Tuning a nanobody against a GatB/YqeY domain-containing protein

This site poses a problem of mixed chemistry. Acidic and basic side chains sit among hydrophobic ones, on helices and in loops, and a binder has to compensate for the water it strips from any polar group it covers. The target was a GatB/YqeY domain-containing protein from Gammaproteobacteria, and the binder was a 119-residue nanobody.

Target sequence: MRMLLLLLPILIPPPLPAAFHACPTPHLGRSTQHVLAPRPPLKPTLRSHRMPLKQQLTDDMKAAMKSGDKHSLGVIRLINAAIKQKEVDERIELDDAAVIAVLDKMVKQRKDSVTQFEAAAREDLAQIEREEIVVIERYLPAKMGEAEIVAAIQTAMTETGASSPADIGKLMGALKPKLAGQADMGVLSTLVKQHLAG

Starting nanobody: QVQLVESGGGLVQAGGTLKLSCAASGSILSNFNLAWYRQAPGKQRELVASISYSGFTYYADSVKGRFTISKDNAENTLYLRMNSLKPEDTAVYYCKAVRLLPGLIYDYWGQGTQVTVSS

Predicted starting complex, target first:
Amino acid sequence: MRMLLLLLPILIPPPLPAAFHACPTPHLGRSTQHVLAPRPPLKPTLRSHRMPLKQQLTDDMKAAMKSGDKHSLGVIRLINAAIKQKEVDERIELDDAAVIAVLDKMVKQRKDSVTQFEAAAREDLAQIEREEIVVIERYLPAKMGEAEIVAAIQTAMTETGASSPADIGKLMGALKPKLAGQADMGVLSTLVKQHLAG
Amino acid sequence: QVQLVESGGGLVQAGGTLKLSCAASGSILSNFNLAWYRQAPGKQRELVASISYSGFTYYADSVKGRFTISKDNAENTLYLRMNSLKPEDTAVYYCKAVRLLPGLIYDYWGQGTQVTVSS
Repeated sequence: MRMLLLLLPILIPPPLPAAFHACPTPHLGRSTQHVLAPRPPLKPTLRSHRMPLKQQLTDDMKAAMKSGDKHSLGVIRLINAAIKQKEVDERIELDDAAVIAVLDKMVKQRKDSVTQFEAAAREDLAQIEREEIVVIERYLPAKMGEAEIVAAIQTAMTETGASSPADIGKLMGALKPKLAGQADMGVLSTLVKQHLAG
Repeated sequence: QVQLVESGGGLVQAGGTLKLSCAASGSILSNFNLAWYRQAPGKQRELVASISYSGFTYYADSVKGRFTISKDNAENTLYLRMNSLKPEDTAVYYCKAVRLLPGLIYDYWGQGTQVTVSS
């Protein structure tokens, strides 16, 4: 959650002021009795980034420093350290898929710790781990459920014209780049075959 | 298009309770990271509480123990129960829903609901 908060200030530091930003003038008496007037709608930030995750993490770290958000800052530093360690060890720069793999591992490790601390009746320690997971998951795509995968398949069938088993390669070629890291590829392959056999 | 609509704000005496709701339409919230933010007059917007897509929660220190974030996937609604309200909790409260996909971020804000706590 905080990633998008941090991204929001970075992405559009002033743009929020359309309605309620600490509007440079705390007045706000715009369209009348501003106290009672409906606020202009916030402009939704939709699909605002193809920014690499490493850049998002750097920007969010700077935003957390500025806002005094020590919790998010600490966790983002842990994330950046894990990424850097892997880049040094493998002598590469991680792309988004590799960053996501690092984040998945970090979350898995913390979920295991939560389970262990719960079993030991150490709720205080379990909560620390849960709060770190919240920050890490800001950068980690949720895994798609079957219904979402089916919807993506149907959209891709429409876009590619795929309609028969002979089109599996074409359909998978369109779907894999879009769904990598979000969907189980075995589940995707199975559902694609089902929809084309249909 | 996801739309988020907050409700449940109002005027309440110090020590009182309010329950904010944020109803979503256009998409299912179960895969979103969700949060409540607030902005008091003359202050920057600040995170109040968040709940990750996996269900883990975080609370700002100023509200820990008094506020509870929750969601109801069947009703597609995010909640914030606010107990033991204080005048410093006076602010406009916004819900936020975010989903990260490869190469894309879906980031939606609600319109806000006013909460005023009188001494």

All structures and binding changes here were computed, not measured. Numbering is sequential along each chain rather than by an antibody scheme. Each step mutated the parent sequence, meaning the best design up to that point.

In the starting model, the binder's CDR2 lay against the target helix carrying Glu137, CDR1 reached target Glu148, and CDR3 ran along the target loop around Arg47.

1. CDR3 received methionine in place of Leu104, which rested on target Arg47, and isoleucine in place of Tyr108, which grazed target Pro44 and Thr45. Honestly, the prediction looked like a wash, and the parent sequence stayed. Met104 only brushed target Ser48, His49 and Arg50, while Ile108 settled against Thr45 and Leu46, so a loss and a gain may have cancelled.

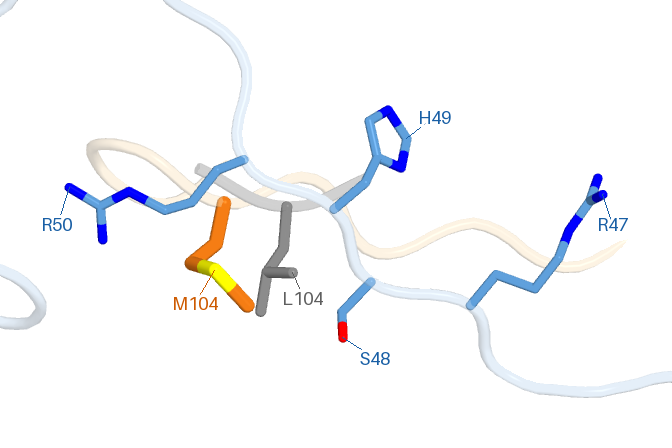
Methionine (orange) in place of Leu104 (gray), with target Arg47, Ser48, His49 and Arg50 in blue. Dashes in these pictures mark polar contacts in a single prediction; a bond that most other predictions lack is treated as absent in the text.

2. Tyrosine went in place of both Ser50, a CDR2 residue lightly touching target Val134 and Arg138, and Leu104, which lay on target Arg47. Predicted binding dropped sharply. Tyr50 hydrogen-bonded to target Glu137 and Tyr104 met Leu46, but the binder shifted and its Ser52 lost hold of Glu137. The added bulk may have displaced a better arrangement.

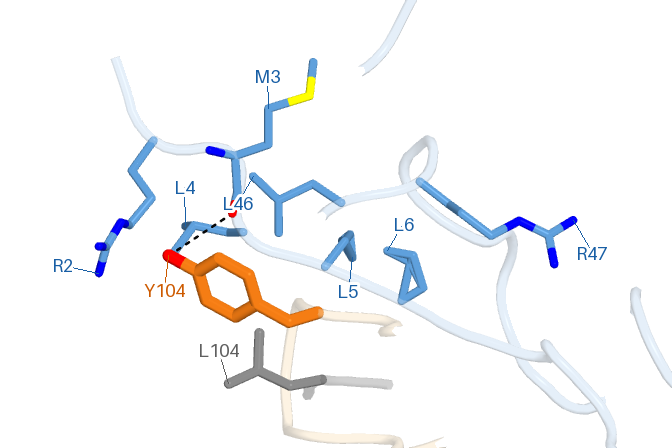
Tyrosine in place of Leu104, with target residues including Leu46 and Arg47.

3. This step put lysine in place of Asn31 in CDR1 and tyrosine in place of Phe56 in CDR2. The asparagine had hydrogen-bonded to target Glu148, and the phenylalanine had lain against target Lys111, Arg130 and Ile133. Given both mutations, the binder was predicted to bind better, and it became the parent sequence. Lys31 formed a salt bridge with Glu148, which binder Arg99 gave up, and also touched target Ala142 and bonded to the Lys143 backbone. Tyr56 kept the old ring's neighbours. A long cation reaching an acid is the more visible explanation, though neither mutation was tested alone.

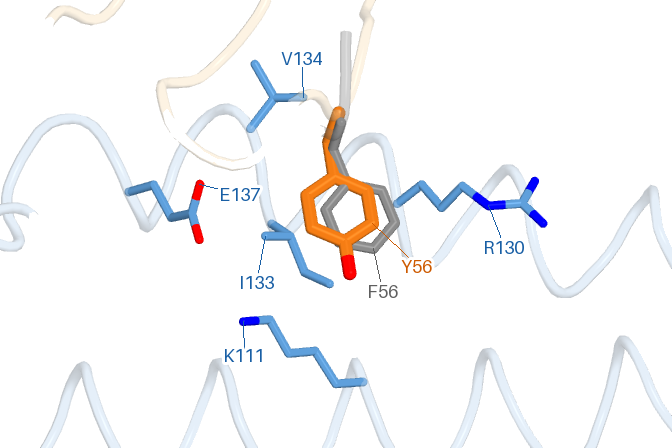
Tyrosine in place of Phe56, with target Lys111, Arg130, Ile133, Val134 and Glu137.

4. Next came asparagine in place of Tyr53 in CDR2 and proline in place of Ile105 in CDR3. Tyr53 had covered target Glu137, Pro141 and Ala142 and bonded to the backbone of Leu140 and Pro141, whereas Ile105 had skimmed target Arg47, Ser48 and Gln56. This binder was expected to bind far less avidly than the parent sequence. Asn53 retained only Ala142, and Pro105 leaned on target Leu46. A short amide probably could not span the ring's patch, and proline also removed a backbone hydrogen-bond donor.

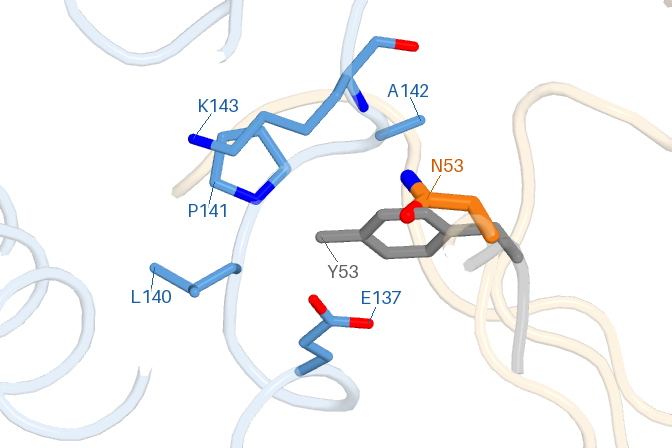
Asparagine in place of Tyr53, with target Glu137 and Leu140 through Lys143.

5. Arginine went in place of Asn33, the CDR1 residue bonded to the backbone of target Glu137, and isoleucine in place of Tyr58, the CDR2 ring against target His71, Glu131 and Val134. Frankly, the modelled mutant looked like a big step backward. No reliable pose emerged, so there were no contacts to interpret. Crowding by arginine and loss of the flat ring were both plausible causes.

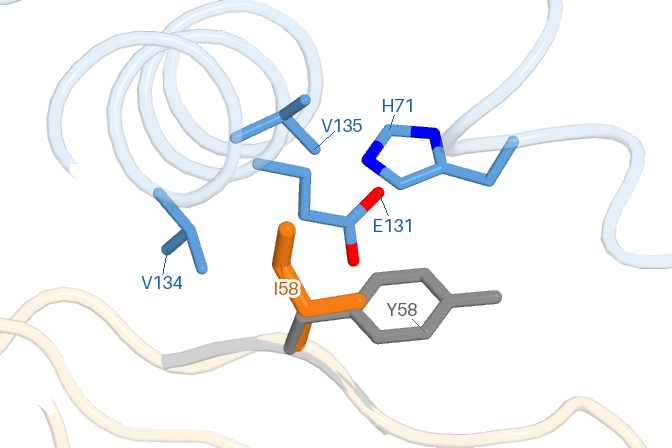
Isoleucine in place of Tyr58, overlaid on the parent's pose, with target His71, Glu131, Val134 and Val135.

6. CDR3 took arginine in place of Leu100, which contacted target Tyr139 and Leu140, and lysine in place of Tyr108, which now lay on target Leu46. Computed binding rose, and both mutations were carried forward. Arg100 kept the leucine's partners, reached target Leu53 and hydrogen-bonded to target Gln56, while Lys108 made no lasting contact. Arginine probably suited this spot by combining a greasy stem with a polar tip, although the gain belonged to the pair.

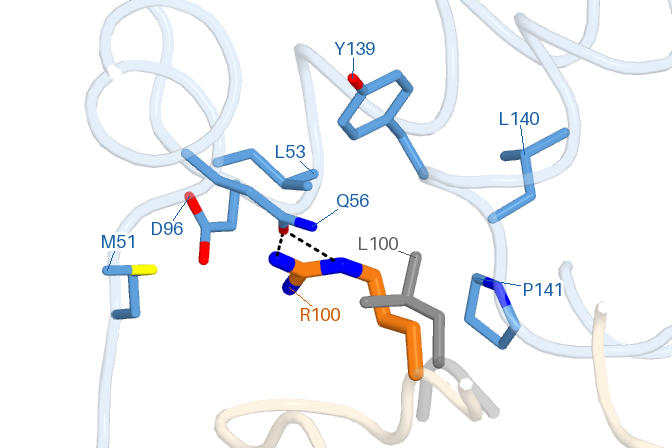
Arginine in place of Leu100, with target residues including Leu53, Gln56, Asp96, Tyr139 and Leu140.

7. The mutations were tyrosine in place of Lys31, which touched target Ala142 and paired with Glu148, and aspartate in place of Tyr53, which spread over target Glu137 and Leu140 through Lys143. With these, the binder was predicted to bind far worse. It could not be placed with confidence. Removing a salt bridge while putting an acid near Glu137 would be expected to hurt twice.

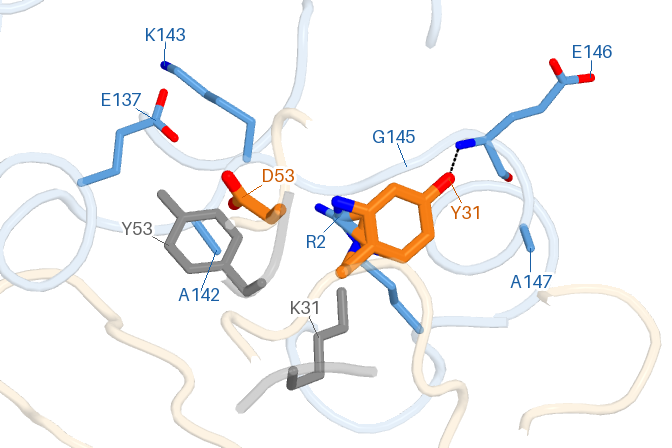
Aspartate in place of Tyr53 and tyrosine in place of Lys31, with target residues including Glu137, Ala142 and Lys143.

8. Asparagine in place of Tyr53, on that same patch, now came with glycine in place of Arg100, which engaged target Leu53, Gln56, Tyr139 and Leu140. The model had this binder holding far less avidly than the parent sequence. Asn53 again reached only target Ala142, and Gly100 hardly met the target. Trimming two large side chains likely cost too much buried surface.

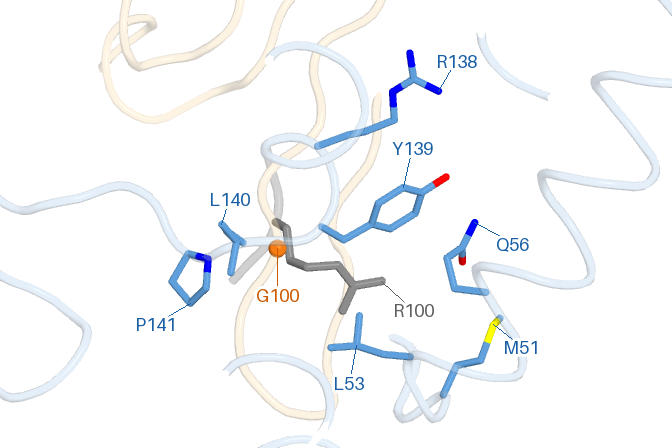
Glycine in place of Arg100, with target residues including Leu53, Gln56, Tyr139 and Leu140.

9. Leucine returned in place of Arg100, the partner of target Gln56, alongside serine in place of Ile105, which loosely bordered the target loop around Ser48. Honestly, this looked like a step backward in the prediction. Leu100 sat on target Tyr139, Leu140 and Pro141 but missed Leu53 and Gln56, and Ser105 made a backbone hydrogen bond with Ser48. That fitted a benefit from arginine's reach, though the serine may have contributed to the loss.

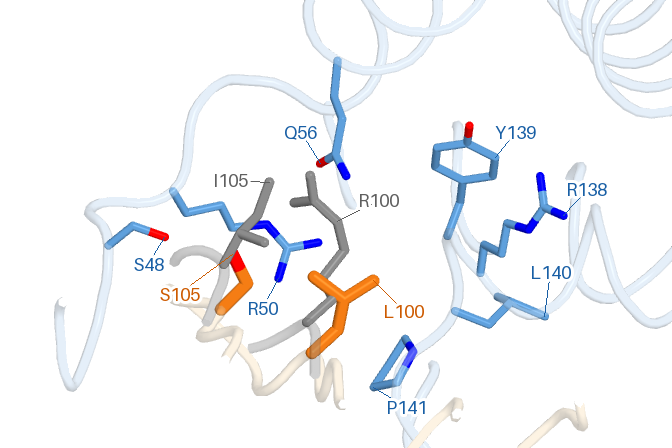
Leucine in place of Arg100 and serine in place of Ile105, with target residues including Ser48, Gln56 and Tyr139.

10. CDR2 received histidine in place of Ser52, which hydrogen-bonded to target Glu137, and isoleucine in place of Tyr53, which covered that glutamate and the following loop. Predicted binding fell steeply. The model found no dependable pose. Histidine may have been too large for the serine's niche, and isoleucine offered neither a ring nor a hydroxyl.

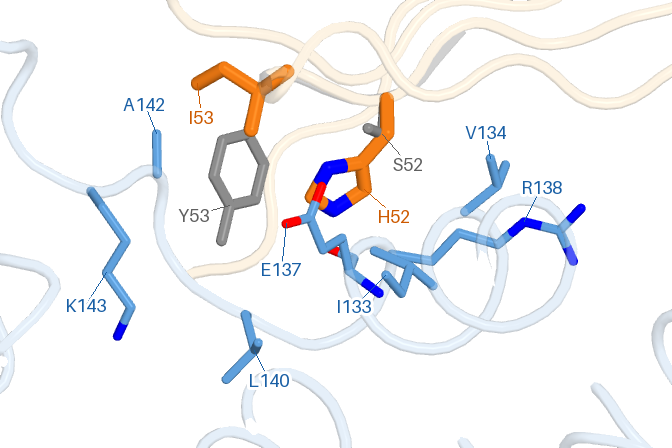
Isoleucine in place of Tyr53 and histidine in place of Ser52, overlaid on the parent's pose, near target Val134, Glu137, Leu140 and Ala142.

11. Threonine went in place of Ser50, at the fringe of target Val134 and Arg138, and arginine in place of Tyr56, which rested on target Lys111, Arg130 and Ile133. Given this pair, the binder was expected to bind much worse. Its position was uncertain, so repulsion between Arg56 and the two basic target residues was only a guess.

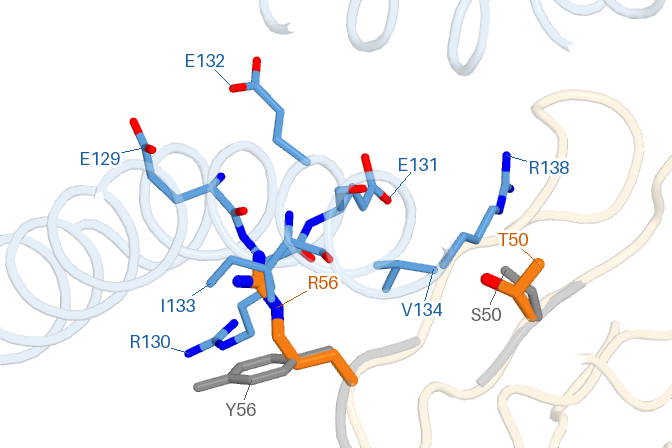
Arginine in place of Tyr56 and threonine in place of Ser50, overlaid on the parent's pose, near target Arg130, Ile133, Val134 and Arg138.

12. This step put proline in place of Ser54, another CDR2 hydrogen-bond partner of target Glu137, and valine in place of Tyr58, which lay against target His71, Glu131 and Val134. By prediction, the mutant bound far less avidly than the parent sequence. No convincing complex formed in the model. Proline removed a hydroxyl and may have bent the loop, while valine was probably too short to stand in for the ring.

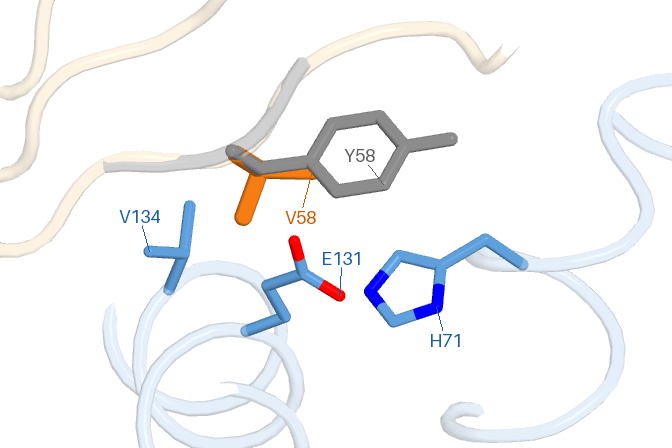
Valine in place of Tyr58, overlaid on the parent's pose, with target His71, Glu131 and Val134.

13. CDR3 took isoleucine in place of Pro102, which had no consistent target contact, and aspartate in place of Tyr106, which touched target Ser48. Frankly, the computed result looked like an improvement, and this became the parent sequence. Ile102 grazed target Ile100 and Pro141, and Asp106 stayed on Ser48. In the binder's framework, Gln1 and Gln44 picked up target Leu46 and Lys66, respectively. The contacts at the mutated positions did not explain the gain.

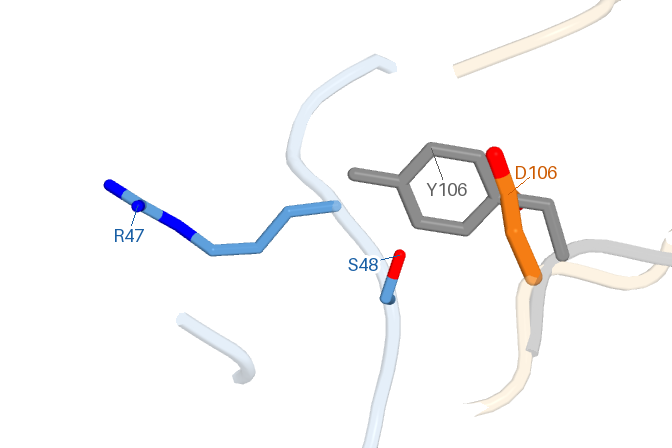
Aspartate in place of Tyr106, with target Arg47 and Ser48.

14. Glutamine went in place of Asn33, which bonded to the backbone of target Glu137, and tyrosine returned in place of Asp106, beside target Ser48. Modelled binding dropped a long way. Gln33 kept the bond and added target Arg138, and Tyr106 touched Leu46 and Ser48. However, the binder moved, so its Lys31 left target Ala142 and its Tyr53 no longer rested on Leu140. The longer amide may have pushed its neighbours off, but the reversion could also have mattered.

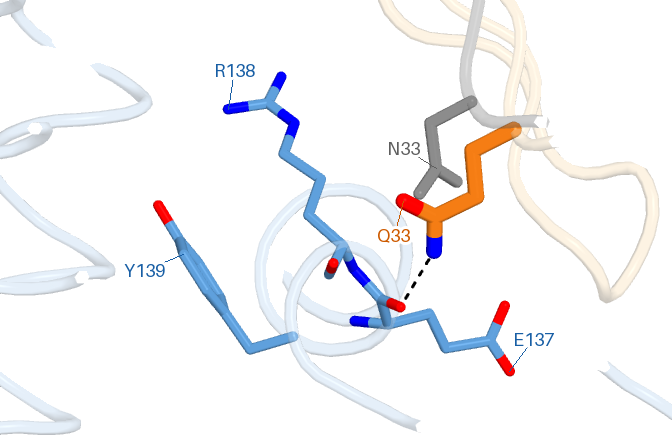
Glutamine in place of Asn33, with target Glu137, Arg138 and Tyr139.

15. The mutations were tyrosine in place of Ser52, bonded to target Glu137, and valine in place of Ile105, which by now paired backbones with target His49 and contacted Met51 and Gln56. With both, the binder was predicted to bind far worse. There was no trustworthy pose. As with histidine, bulk at position 52 was a reasonable suspect, though valine may also have lost packing.

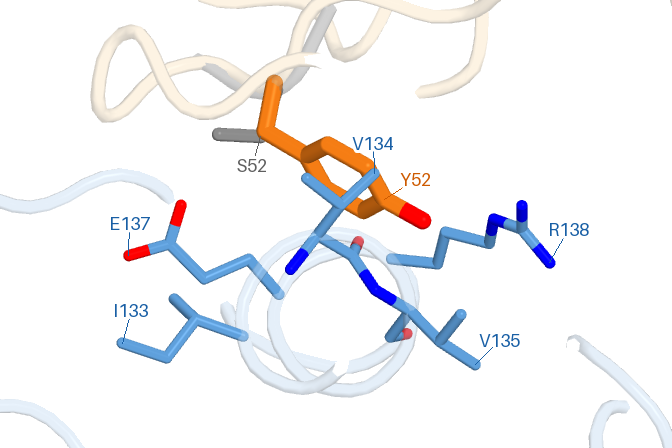
Tyrosine in place of Ser52, overlaid on the parent's pose, near target Ile133, Val134, Glu137 and Arg138.

16. Aspartate went in place of Ser52 and glutamate in place of Ser54, both serines having hydrogen-bonded to target Glu137. This binder was expected to bind far less avidly than the parent sequence. The model could not settle on a placement, most likely because two carboxylates now faced an acid that had been accepting hydrogen bonds.

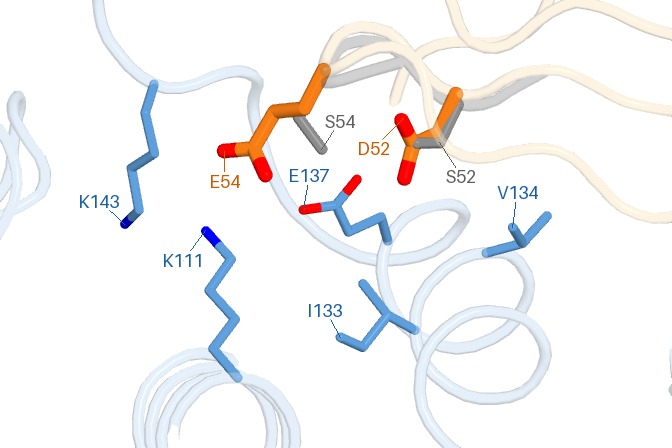
Aspartate in place of Ser52 and glutamate in place of Ser54, overlaid on the parent's pose, near target Lys111, Glu137 and Lys143.

The best design overall came from step 13 and carried Lys31, Tyr56, Arg100, Ile102, Asp106 and Lys108. It was predicted to bind far better than the start, with a confidently modelled interface.

Final nanobody: QVQLVESGGGLVQAGGTLKLSCAASGSILSKFNLAWYRQAPGKQRELVASISYSGYTYYADSVKGRFTISKDNAENTLYLRMNSLKPEDTAVYYCKAVRRLIGLIDDKWGQGTQVTVSS

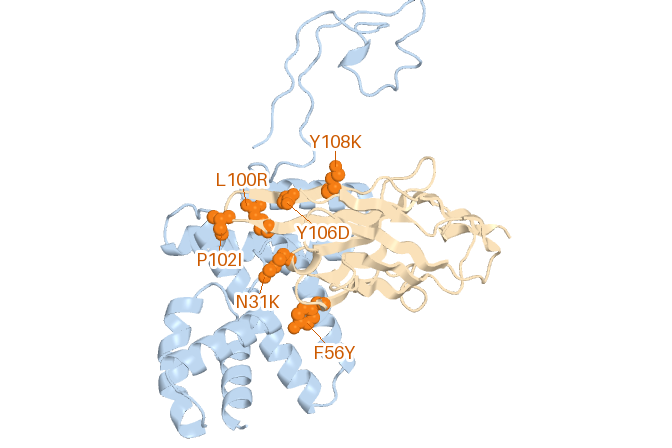
The whole final complex, with the target pale blue, the binder pale orange and the side chains that differ from the start as orange spheres.

Because the mutations came in pairs, preferences at single positions remain inferences. The predictions favored small, neutral hydrogen-bond donors around target Glu137, with binder Ser52 and Ser54 on its side chain and Asn33 on its backbone. Around these they favored aromatic rings at binder positions 53, 56 and 58, covering the helix and the following loop.

Farther out, the favored design had long basic side chains. Binder Lys31 paired with target Glu148 and binder Lys64 with target Glu131, while binder Arg100 lay along target Tyr139 and Leu140 and reached Gln56 and Asp96. CDR3 also paired backbones with target Met51 and His49 through its Gly103 and Ile105.

The predictions disfavored variants that brought extra bulk or negative charge near target Glu137, replaced the CDR2 rings with nonaromatic side chains, or shortened binder Arg100.